# Antibody mutations at the surface of a PIN-family toxin

An arginine, one of three clustered on a short helix, marks the site this antibody Fv faces on a putative PIN-family toxin from a Betaproteobacteria bacterium toxin-antitoxin system.

Target sequence: MRVVVDTNVMVSSFFGGPPRAVIDCWRRGEFTLCVSRPLVDEYVEVLQRLGVRKDLVRELLELWAAGYHVVFADATRPLRVVPADSDDNMLFECAVALKAKTIVTGDRAVRRVQRYMDIDVVTPTEFLKIHAK

Starting design: VH: DVQLQESGPSLVKPSQTLSLTCSVTGDFIRFNTWSWIRKFPGNRLEYMGYVNHKGSTSYNPSLKSRISITRDTSKNQYYLDLNSVTTEDTATYYCANDAMEYWGQGTLVTVSA VL: DIVLTQSPATLSVTPGNSVSLSCRASQSVGNDVHWYQQKSHESPRLLIKFASRRESGIPSRFSGSGSGTDFTLSINSVETEDFGMYFCQQEYSEVSTFGGGTKLEIK

A model of the two together, with the target as the first chain:
Amino acid sequence: MRVVVDTNVMVSSFFGGPPRAVIDCWRRGEFTLCVSRPLVDEYVEVLQRLGVRKDLVRELLELWAAGYHVVFADATRPLRVVPADSDDNMLFECAVALKAKTIVTGDRAVRRVQRYMDIDVVTPTEFLKIHAK
Amino acid sequence: DVQLQESGPSLVKPSQTLSLTCSVTGDFIRFNTWSWIRKFPGNRLEYMGYVNHKGSTSYNPSLKSRISITRDTSKNQYYLDLNSVTTEDTATYYCANDAMEYWGQGTLVTVSA
Amino acid sequence: DIVLTQSPATLSVTPGNSVSLSCRASQSVGNDVHWYQQKSHESPRLLIKFASRRESGIPSRFSGSGSGTDFTLSINSVETEDFGMYFCQQEYSEVSTFGGGTKLEIK
């Protein structure tokens, strides 16, 4: 029900493929998106760097500001789930803070964790096989 | 639908460079990691290496001096170059995504004089 | 390099019987072992990931177990479509390796 989405999945959704299908599930209200300040900052930074149309980014931010199927972590606690990459740990930090069930990512280091506590790590394709039937 | 398709020559002479292309449709390669795998006669599989979303590579040590994996995000393609081939490089070559969810059909490359 | 040794090399079985396929790693790989099936003229198909997680769409007669160095793929009540090659793979190291395979054939 509550889901954290890796930055590469969120950004790739603007281009197509399975990442877009995952975000379409969210736009239809099929899950609640979990975010934290570091995660939102990374989303916006990467979307701007890739030159994604400003009106598409603004629309997304307006949905989040309106609380459309989104929950925001006010504070997170540091974790060392992925020792080699602190940016990957923010996914787990957000998920723990908001009791998310699922992290959606294609990143190898995060996928190798598989499960942390009650949080499942899945690819966009796996997510769709489970939820978009 | 994510689909991968290998293309390139089916016959390469010893000492030449084997060059293959993987064309990807239904997903965008820029944000993912992509692999090459080969299957020898006798059904032995060998992981050859990958190229990640930053364009960084990692190669099987047995191939490191001869292999190059590159990509062209504008064409949504990634490539295998294997230098100085011998008959021992005769195999079916597969491209696949990192999670091994999607595979190409495979292309047989024979190295023969 | 992490070597995966699969045994037996060939396993003959009558449909309806159950089998177990072994994969042994030369060093601990945690649970970073995955199992694949490859039938003639087909690409490999992922069956089990991370030693015990069955991939979506894989029949429940397939199961995996093990950790560290010793891993097992079990097939309960083998069906005729199950014959073919089975490979294990480790992804513990940055560049993974495959086992030598087990051929499952009709007895």
């Amino acid at each position: 029900m509550r889901v954290v989405v890796d930055t590469n999945v969120m950004v790739s959704s603007f281009f197509g493929g399975p990442p877009r299908a995952v975000i379409d599930c969210w736009r239809r209200g099929e899950f609640t998106l979990c975010v934290s300040r570091p995660l939102v900052d990374e989303y916006v930074e990467v979307l701007q760097r890739l030159g994604v149309r400003k009106d598409l980014v603004r629309e997304l931010l307006e949905l989040w500001a309106a609380g459309y199927h989104v929950v925001f972590a006010d504070a997170t606690r540091p974790l060392r789930v992925v020792p080699a990459d602190s940016d990957d740990n923010m996914l787990f930090e957000c998920a723990v803070a908001l009791k998310a069930k699922t992290i959606v990512t294609g990143d190898r280091a995060v996928r190798r964790v598989q499960r942390y506590m009650d949080i499942d790590v899945v690819t966009p394709t796996e997510f769709l096989k489970i939820h978009a039937k | 639908d994510v689909q991968l398709q290998e293309s390139g020559p089916s016959l390469v002479k010893p000492s030449q460079t084997l060059s293959l292309t993987c064309s990807v449709t239904g997903d965008f390669i820029r944000f993912n990691t992509w692999s090459w795998i080969r299957k020898f006669p006798g059904n032995r599989l060998e992981y050859m290496g990958y190229v990640n979303h930053k364009g960084s590579t990692s190669y099987n040590p047995s191939l490191k001096s001869r292999i190059s994996i590159t990509r062209d995000t504008s064409k949504n393609q990634y490539y295998l170059d294997l230098n100085s081939v011998t008959t021992e490089d005769t195999a079916t070559y597969y491209c696949a995504n990192d999670a091994m969810e999607y595979w190409g059909q495979g292309t047989l490359v024979t190295v023969s004089a | 390099d992490i070597v995966l040794t699969q045994s037996p090399a060939t396993l003959s079985v009558t449909p309806g019987n159950s089998v177990s396929l072994s994969c042994r790693a030369s060093q601990s790989v945690g649970n970073d072992v995955h199992w694949y099936q490859q039938k003639s003229h087909e690409s490999p198909r992922l069956l089990i990931k991370f030693a015990s997680r069955r991939e979506s769409g894989i029949p429940s007669r397939f199961s995996g177990s093990g950790s560290g160095t010793d891993f097992t793929l079990s097939i309960n009540s083998v069906e005729t479509e199950d014959f073919g090659m089975y490979f294990c793979q480790q992804e513990y190291s940055e560049v993974s390796t495959f086992g030598g395979g087990t051929k499952l054939e009709i007895k």

All structures and outcomes here are computed, not measured. Numbering is sequential along each chain, and residues without a heavy-chain or light-chain label belong to the target. Each round is compared with the parent sequence, the best design so far.

## Round 1

Heavy-chain phenylalanine 31 to valine alters a ring resting against target Val11, Ser12, Phe15 and Leu50, and light-chain aspartate 32 to threonine replaces a salt-bridge partner of Arg112. Computed binding goes down sharply, and the parent stays. The valine reaches only Asn8 and the salt bridge disappears; either loss could be responsible.

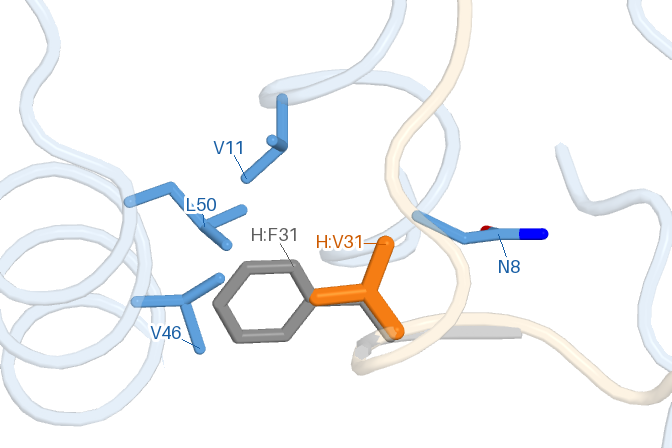
Heavy-chain phenylalanine 31 (gray, overlaid on the new pose) to valine (orange), with target Asn8, Val11 and Leu50 in blue. In every panel, a dashed line is a polar contact in that particular model; only those that persist from model to model count as bonds in the text.

## Round 2

Light-chain glutamate 91 to lysine accompanies light-chain serine 93 to proline. The glutamate's backbone hydrogen-bonds to Arg112, which the serine grazes. The variant comes out behind in the prediction and is dropped. The bond is lost and the lysine lies near Arg111, suggesting charge repulsion, though proline may also constrain the loop.

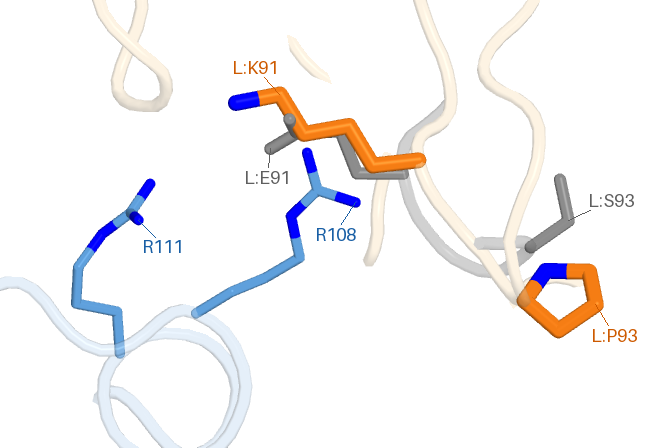
Light-chain glutamate 91 to lysine and serine 93 to proline, with target Arg108 and Arg111.

## Round 3

Heavy-chain asparagine 32 to glutamine and threonine 33 to glutamate alter CDR-H1 residues lacking steady contacts. The variant is predicted to bind more tightly and becomes the parent. The glutamine only skims the target, while the glutamate lies against Asp107 and Arg108 and hydrogen-bonds to the latter's backbone. Heavy-chain His53, Lys54 and Ala99 also gain contacts. Together these apparently outweigh repulsion from Asp107.

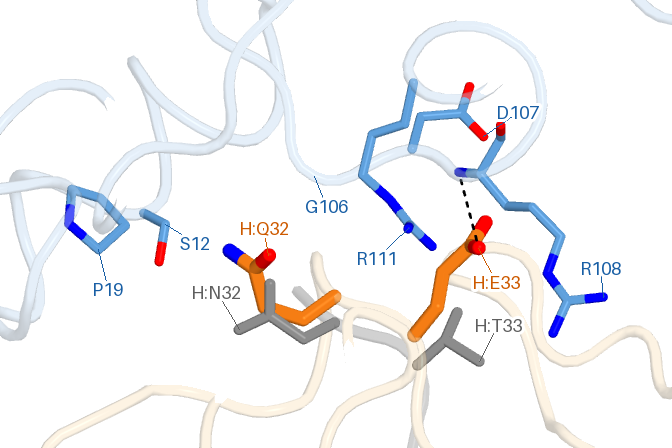
Heavy-chain asparagine 32 to glutamine and threonine 33 to glutamate, with target Asp107 and Arg108.

## Round 4

Light-chain asparagine 31 to arginine replaces a hydrogen-bond partner of Gln114, and light-chain tyrosine 92 to tryptophan enlarges a ring brushing Arg112. Computed binding is about unchanged, so the parent stays. The arginine finds no steady partner and the tryptophan remains peripheral, suggesting that the Gln114 bond matters little.

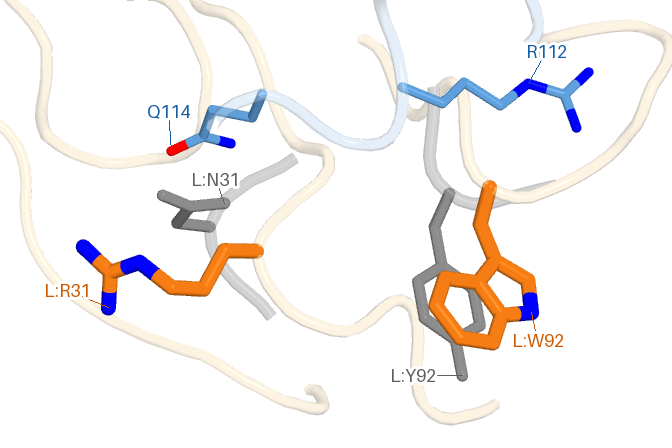
Light-chain asparagine 31 to arginine and tyrosine 92 to tryptophan, with target Arg112 and Gln114.

## Round 5

Heavy-chain phenylalanine 31 to asparagine changes the ring covering Asn8, Val11, Ser12 and Leu50, while light-chain serine 56 to aspartate changes a neighbor of Lys129. The pair is expected to hurt greatly and is discarded. The asparagine holds only Ser12, and the aspartate gains a salt bridge to Lys133. These polar contacts seem a poor substitute for buried nonpolar surface.

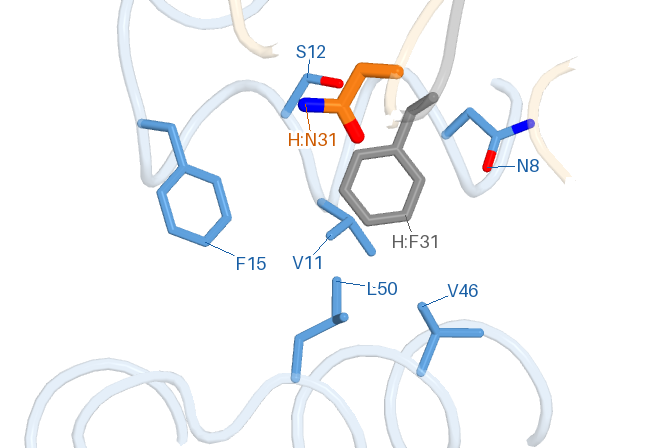
Heavy-chain phenylalanine 31 to asparagine, with target Val11, Ser12 and Leu50.

## Round 6

Heavy-chain aspartate 98 to asparagine neutralizes a residue salt-bridged to Arg108 and Arg111. Light-chain glutamate 94 to tyrosine alters one whose backbone bonds to Arg108. Computed binding goes down, and neither is kept. The backbone bond survives but the salt bridges do not, making lost charge the likely cause.

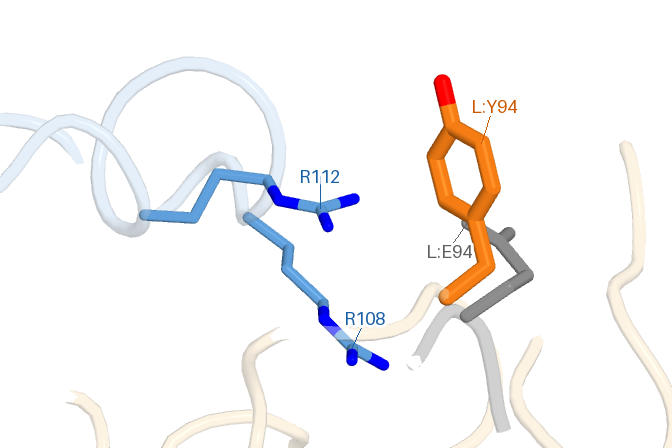
Light-chain glutamate 94 to tyrosine, with target Arg108 and Arg112.

## Round 7

Light-chain aspartate 32 to glutamate and serine 93 to glutamate lengthen residues that now only graze Gln114 and Arg112, respectively. The variant comes out about level in the prediction, leaving the parent in place. Light-chain Glu32 forms a salt bridge with Arg112, perhaps too exposed to add much, while light-chain Glu93 makes no lasting contact.

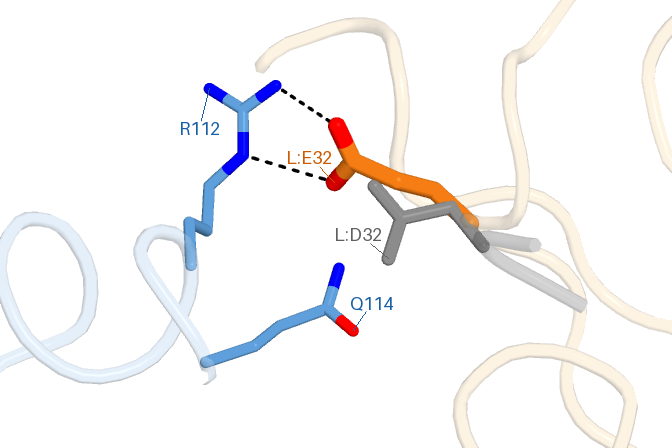
Light-chain aspartate 32 to glutamate, with target Arg112 and Gln114.

## Round 8

Heavy-chain glutamate 33 to asparagine and tyrosine 50 to glutamine replace two residues lying against Arg108. The variant is predicted to bind more weakly and is dropped. Neither new residue engages the target, and heavy-chain Tyr47 loses its hydrogen bond to Arg108. Uncovering this arginine probably explains the decline.

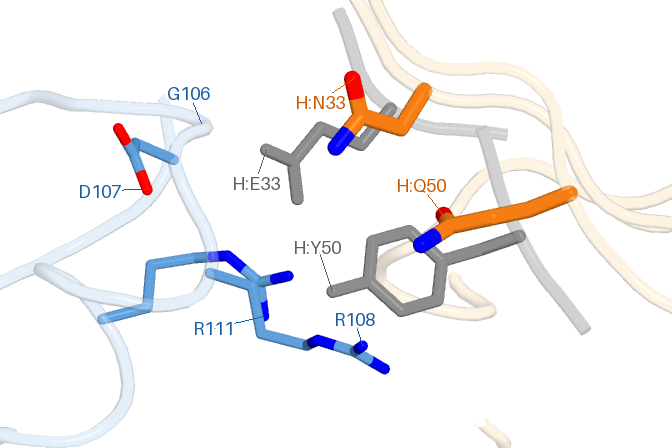
Heavy-chain glutamate 33 to asparagine and tyrosine 50 to glutamine, with target Asp107 and Arg108.

## Round 9

Heavy-chain alanine 99 to glycine removes a methyl group beside Arg111, and heavy-chain tyrosine 102 to leucine replaces a residue that touches and hydrogen-bonds to Thr125. The pair comes out far behind in the prediction and is discarded. No reliable pose emerges, so contacts cannot explain the result.

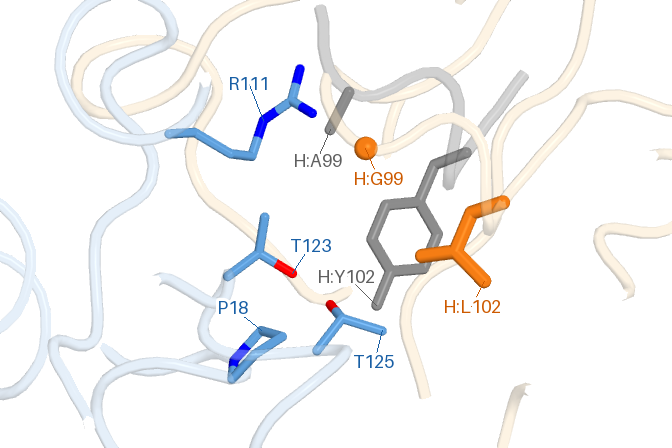
Heavy-chain alanine 99 to glycine and tyrosine 102 to leucine, with target Arg111 and Thr125.

## Round 10

Heavy-chain phenylalanine 28 to tyrosine modifies a ring against Phe15, and light-chain aspartate 32 to tyrosine replaces a residue skimming Gln114. The pair is expected to help and joins the parent sequence. The Phe15 contact persists, while light-chain Tyr32 rests on Arg112 and hydrogen-bonds to its backbone. That fit plausibly explains the gain, although neither mutation is tested alone.

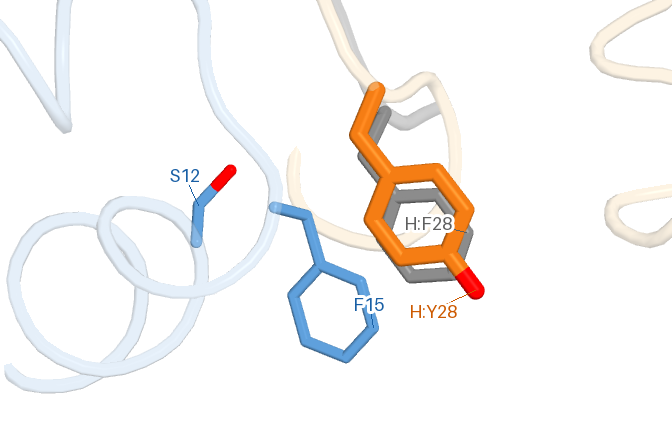
Heavy-chain phenylalanine 28 to tyrosine, with target Ser12 and Phe15.

## Round 11

Heavy-chain aspartate 98 to tyrosine and glutamate 101 to asparagine remove two CDR-H3 acids. The first pairs with Arg108 and Arg111; the second hydrogen-bonds to Thr123 and touches Thr125. Computed binding goes down steeply, and the parent stands. The tyrosine lies against both arginines and the asparagine bonds to Thr125, but these contacts apparently cannot replace the originals.

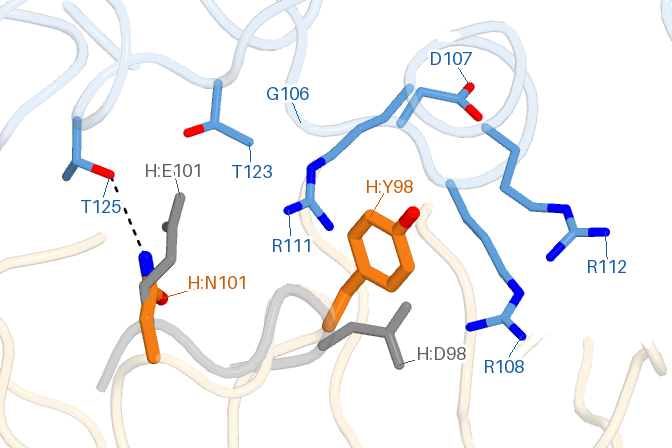
Heavy-chain aspartate 98 to tyrosine and glutamate 101 to asparagine, with target Arg108, Arg111 and Thr125.

## Round 12

Heavy-chain glutamate 101 to lysine reverses a charge beside Thr123 and Glu126, and light-chain asparagine 31 to aspartate alters the partner of Gln114. Predicted to bind far more weakly, the variant is dropped. Its pose is too uncertain to interpret, but a positive charge near Glu126 brings no evident benefit.

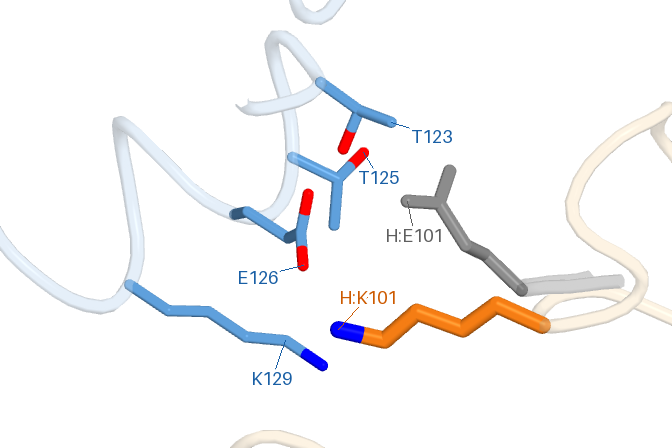
Heavy-chain glutamate 101 to lysine, overlaid on the earlier pose, with target Thr123, Glu126 and Lys129.

## Round 13

Light-chain tyrosine 32 to aspartate and glutamate 91 to aspartate shorten two residues hydrogen-bonded to Arg112. The pair is expected to hurt and is not retained. Light-chain Asp91 keeps its backbone bond and adds a salt bridge, but light-chain Asp32 scarcely reaches the arginine. The ring seems worth more than the added ion pair.

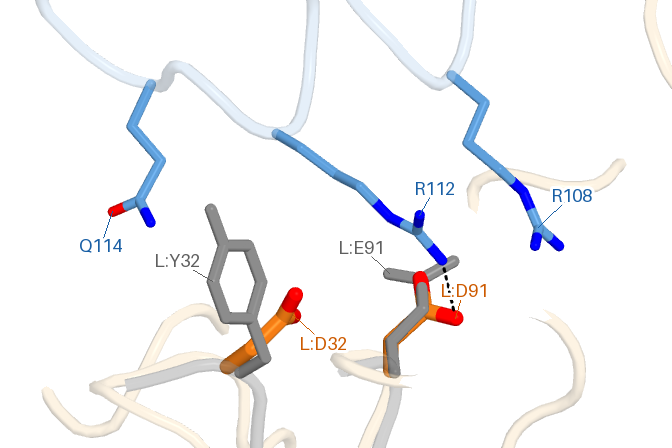
Light-chain tyrosine 32 to aspartate and glutamate 91 to aspartate, with target Arg112.

## Round 14

Heavy-chain glycine 26 to glutamine alters a marginal contact with Gly17 and Pro18, and heavy-chain glutamate 101 to leucine replaces the partner of Thr123. The variant comes out far behind in the prediction and is discarded. The glutamine stays marginal, the leucine touches only Thr125, and heavy-chain Asp98 loses its salt bridges. The glutamate may therefore help position CDR-H3.

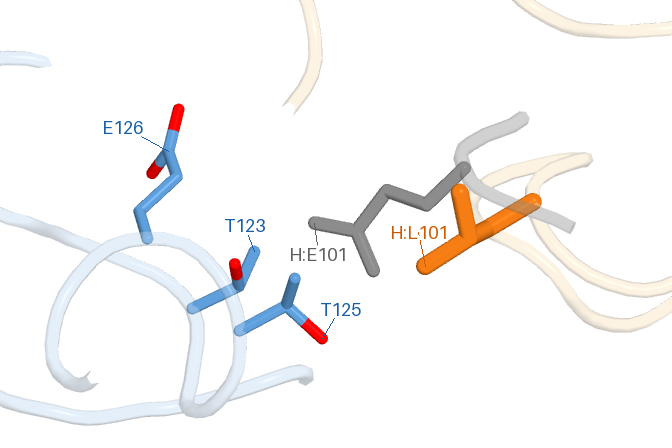
Heavy-chain glutamate 101 to leucine, with target Thr123, Thr125 and Glu126.

## Round 15

Heavy-chain aspartate 98 to serine removes the acid bridging Arg108 and Arg111, and light-chain tyrosine 32 to tryptophan enlarges the ring on Arg112. Computed binding goes down greatly, and the parent remains. The serine offers only a hydrogen bond to Arg111, and the tryptophan touches Arg112 without bonding to its backbone. Lost charge pairing again seems a likely contributor.

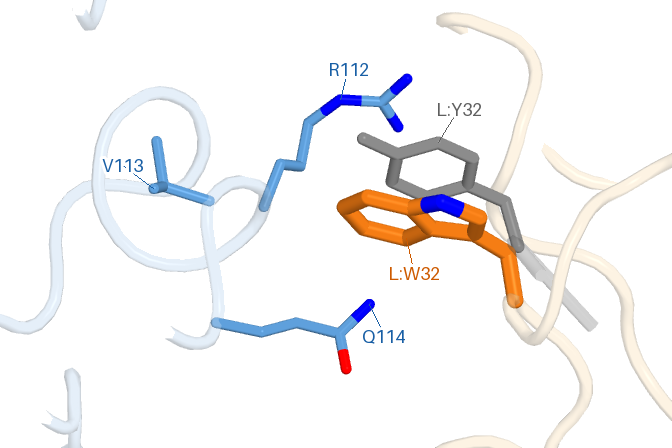
Light-chain tyrosine 32 to tryptophan, with target Arg112, Val113 and Gln114.

## What the predictions favor

The best design comes from round 10 and is predicted to bind far more tightly than the start, with a confidently modelled interface. It carries heavy-chain Tyr28, Gln32 and Glu33, plus light-chain Tyr32.

Final design: VH: DVQLQESGPSLVKPSQTLSLTCSVTGDYIRFQEWSWIRKFPGNRLEYMGYVNHKGSTSYNPSLKSRISITRDTSKNQYYLDLNSVTTEDTATYYCANDAMEYWGQGTLVTVSA VL: DIVLTQSPATLSVTPGNSVSLSCRASQSVGNYVHWYQQKSHESPRLLIKFASRRESGIPSRFSGSGSGTDFTLSINSVETEDFGMYFCQQEYSEVSTFGGGTKLEIK

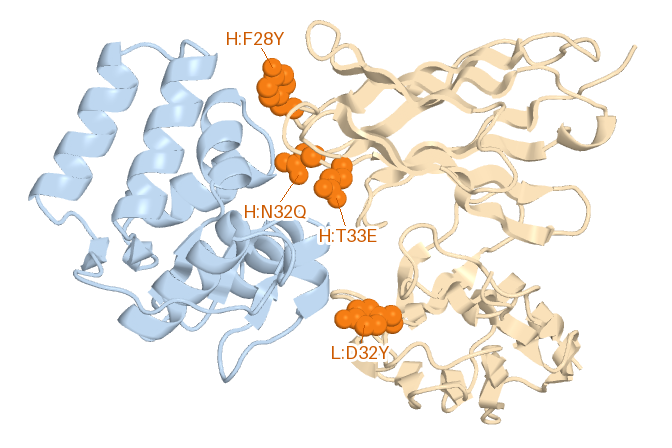
The final complex, with the target pale blue, the antibody pale orange and mutated side chains as orange spheres.

Because mutations come in pairs, preferences at single positions are inferences. At the target's arginine cluster, the predictions favor an acid at heavy-chain 98 to bridge Arg108 and Arg111, heavy-chain Glu33 and Tyr50 around Arg108, and a tyrosine at light-chain 32 against Arg112. The nonpolar patch of Val11, Phe15 and Leu50 suits aromatic rings at heavy-chain 28 and 31. Thr123 and Thr125 suit heavy-chain Glu101, despite nearby Glu126, with heavy-chain Ala99 and Tyr102 left intact.

The predictions disfavor a small or polar residue at heavy-chain 31, removal of either CDR-H3 acid, and probably a positive charge beside Arg111. Extra salt bridges elsewhere show no clear computed benefit, so the favored binder combines well-placed acids with close aromatic packing.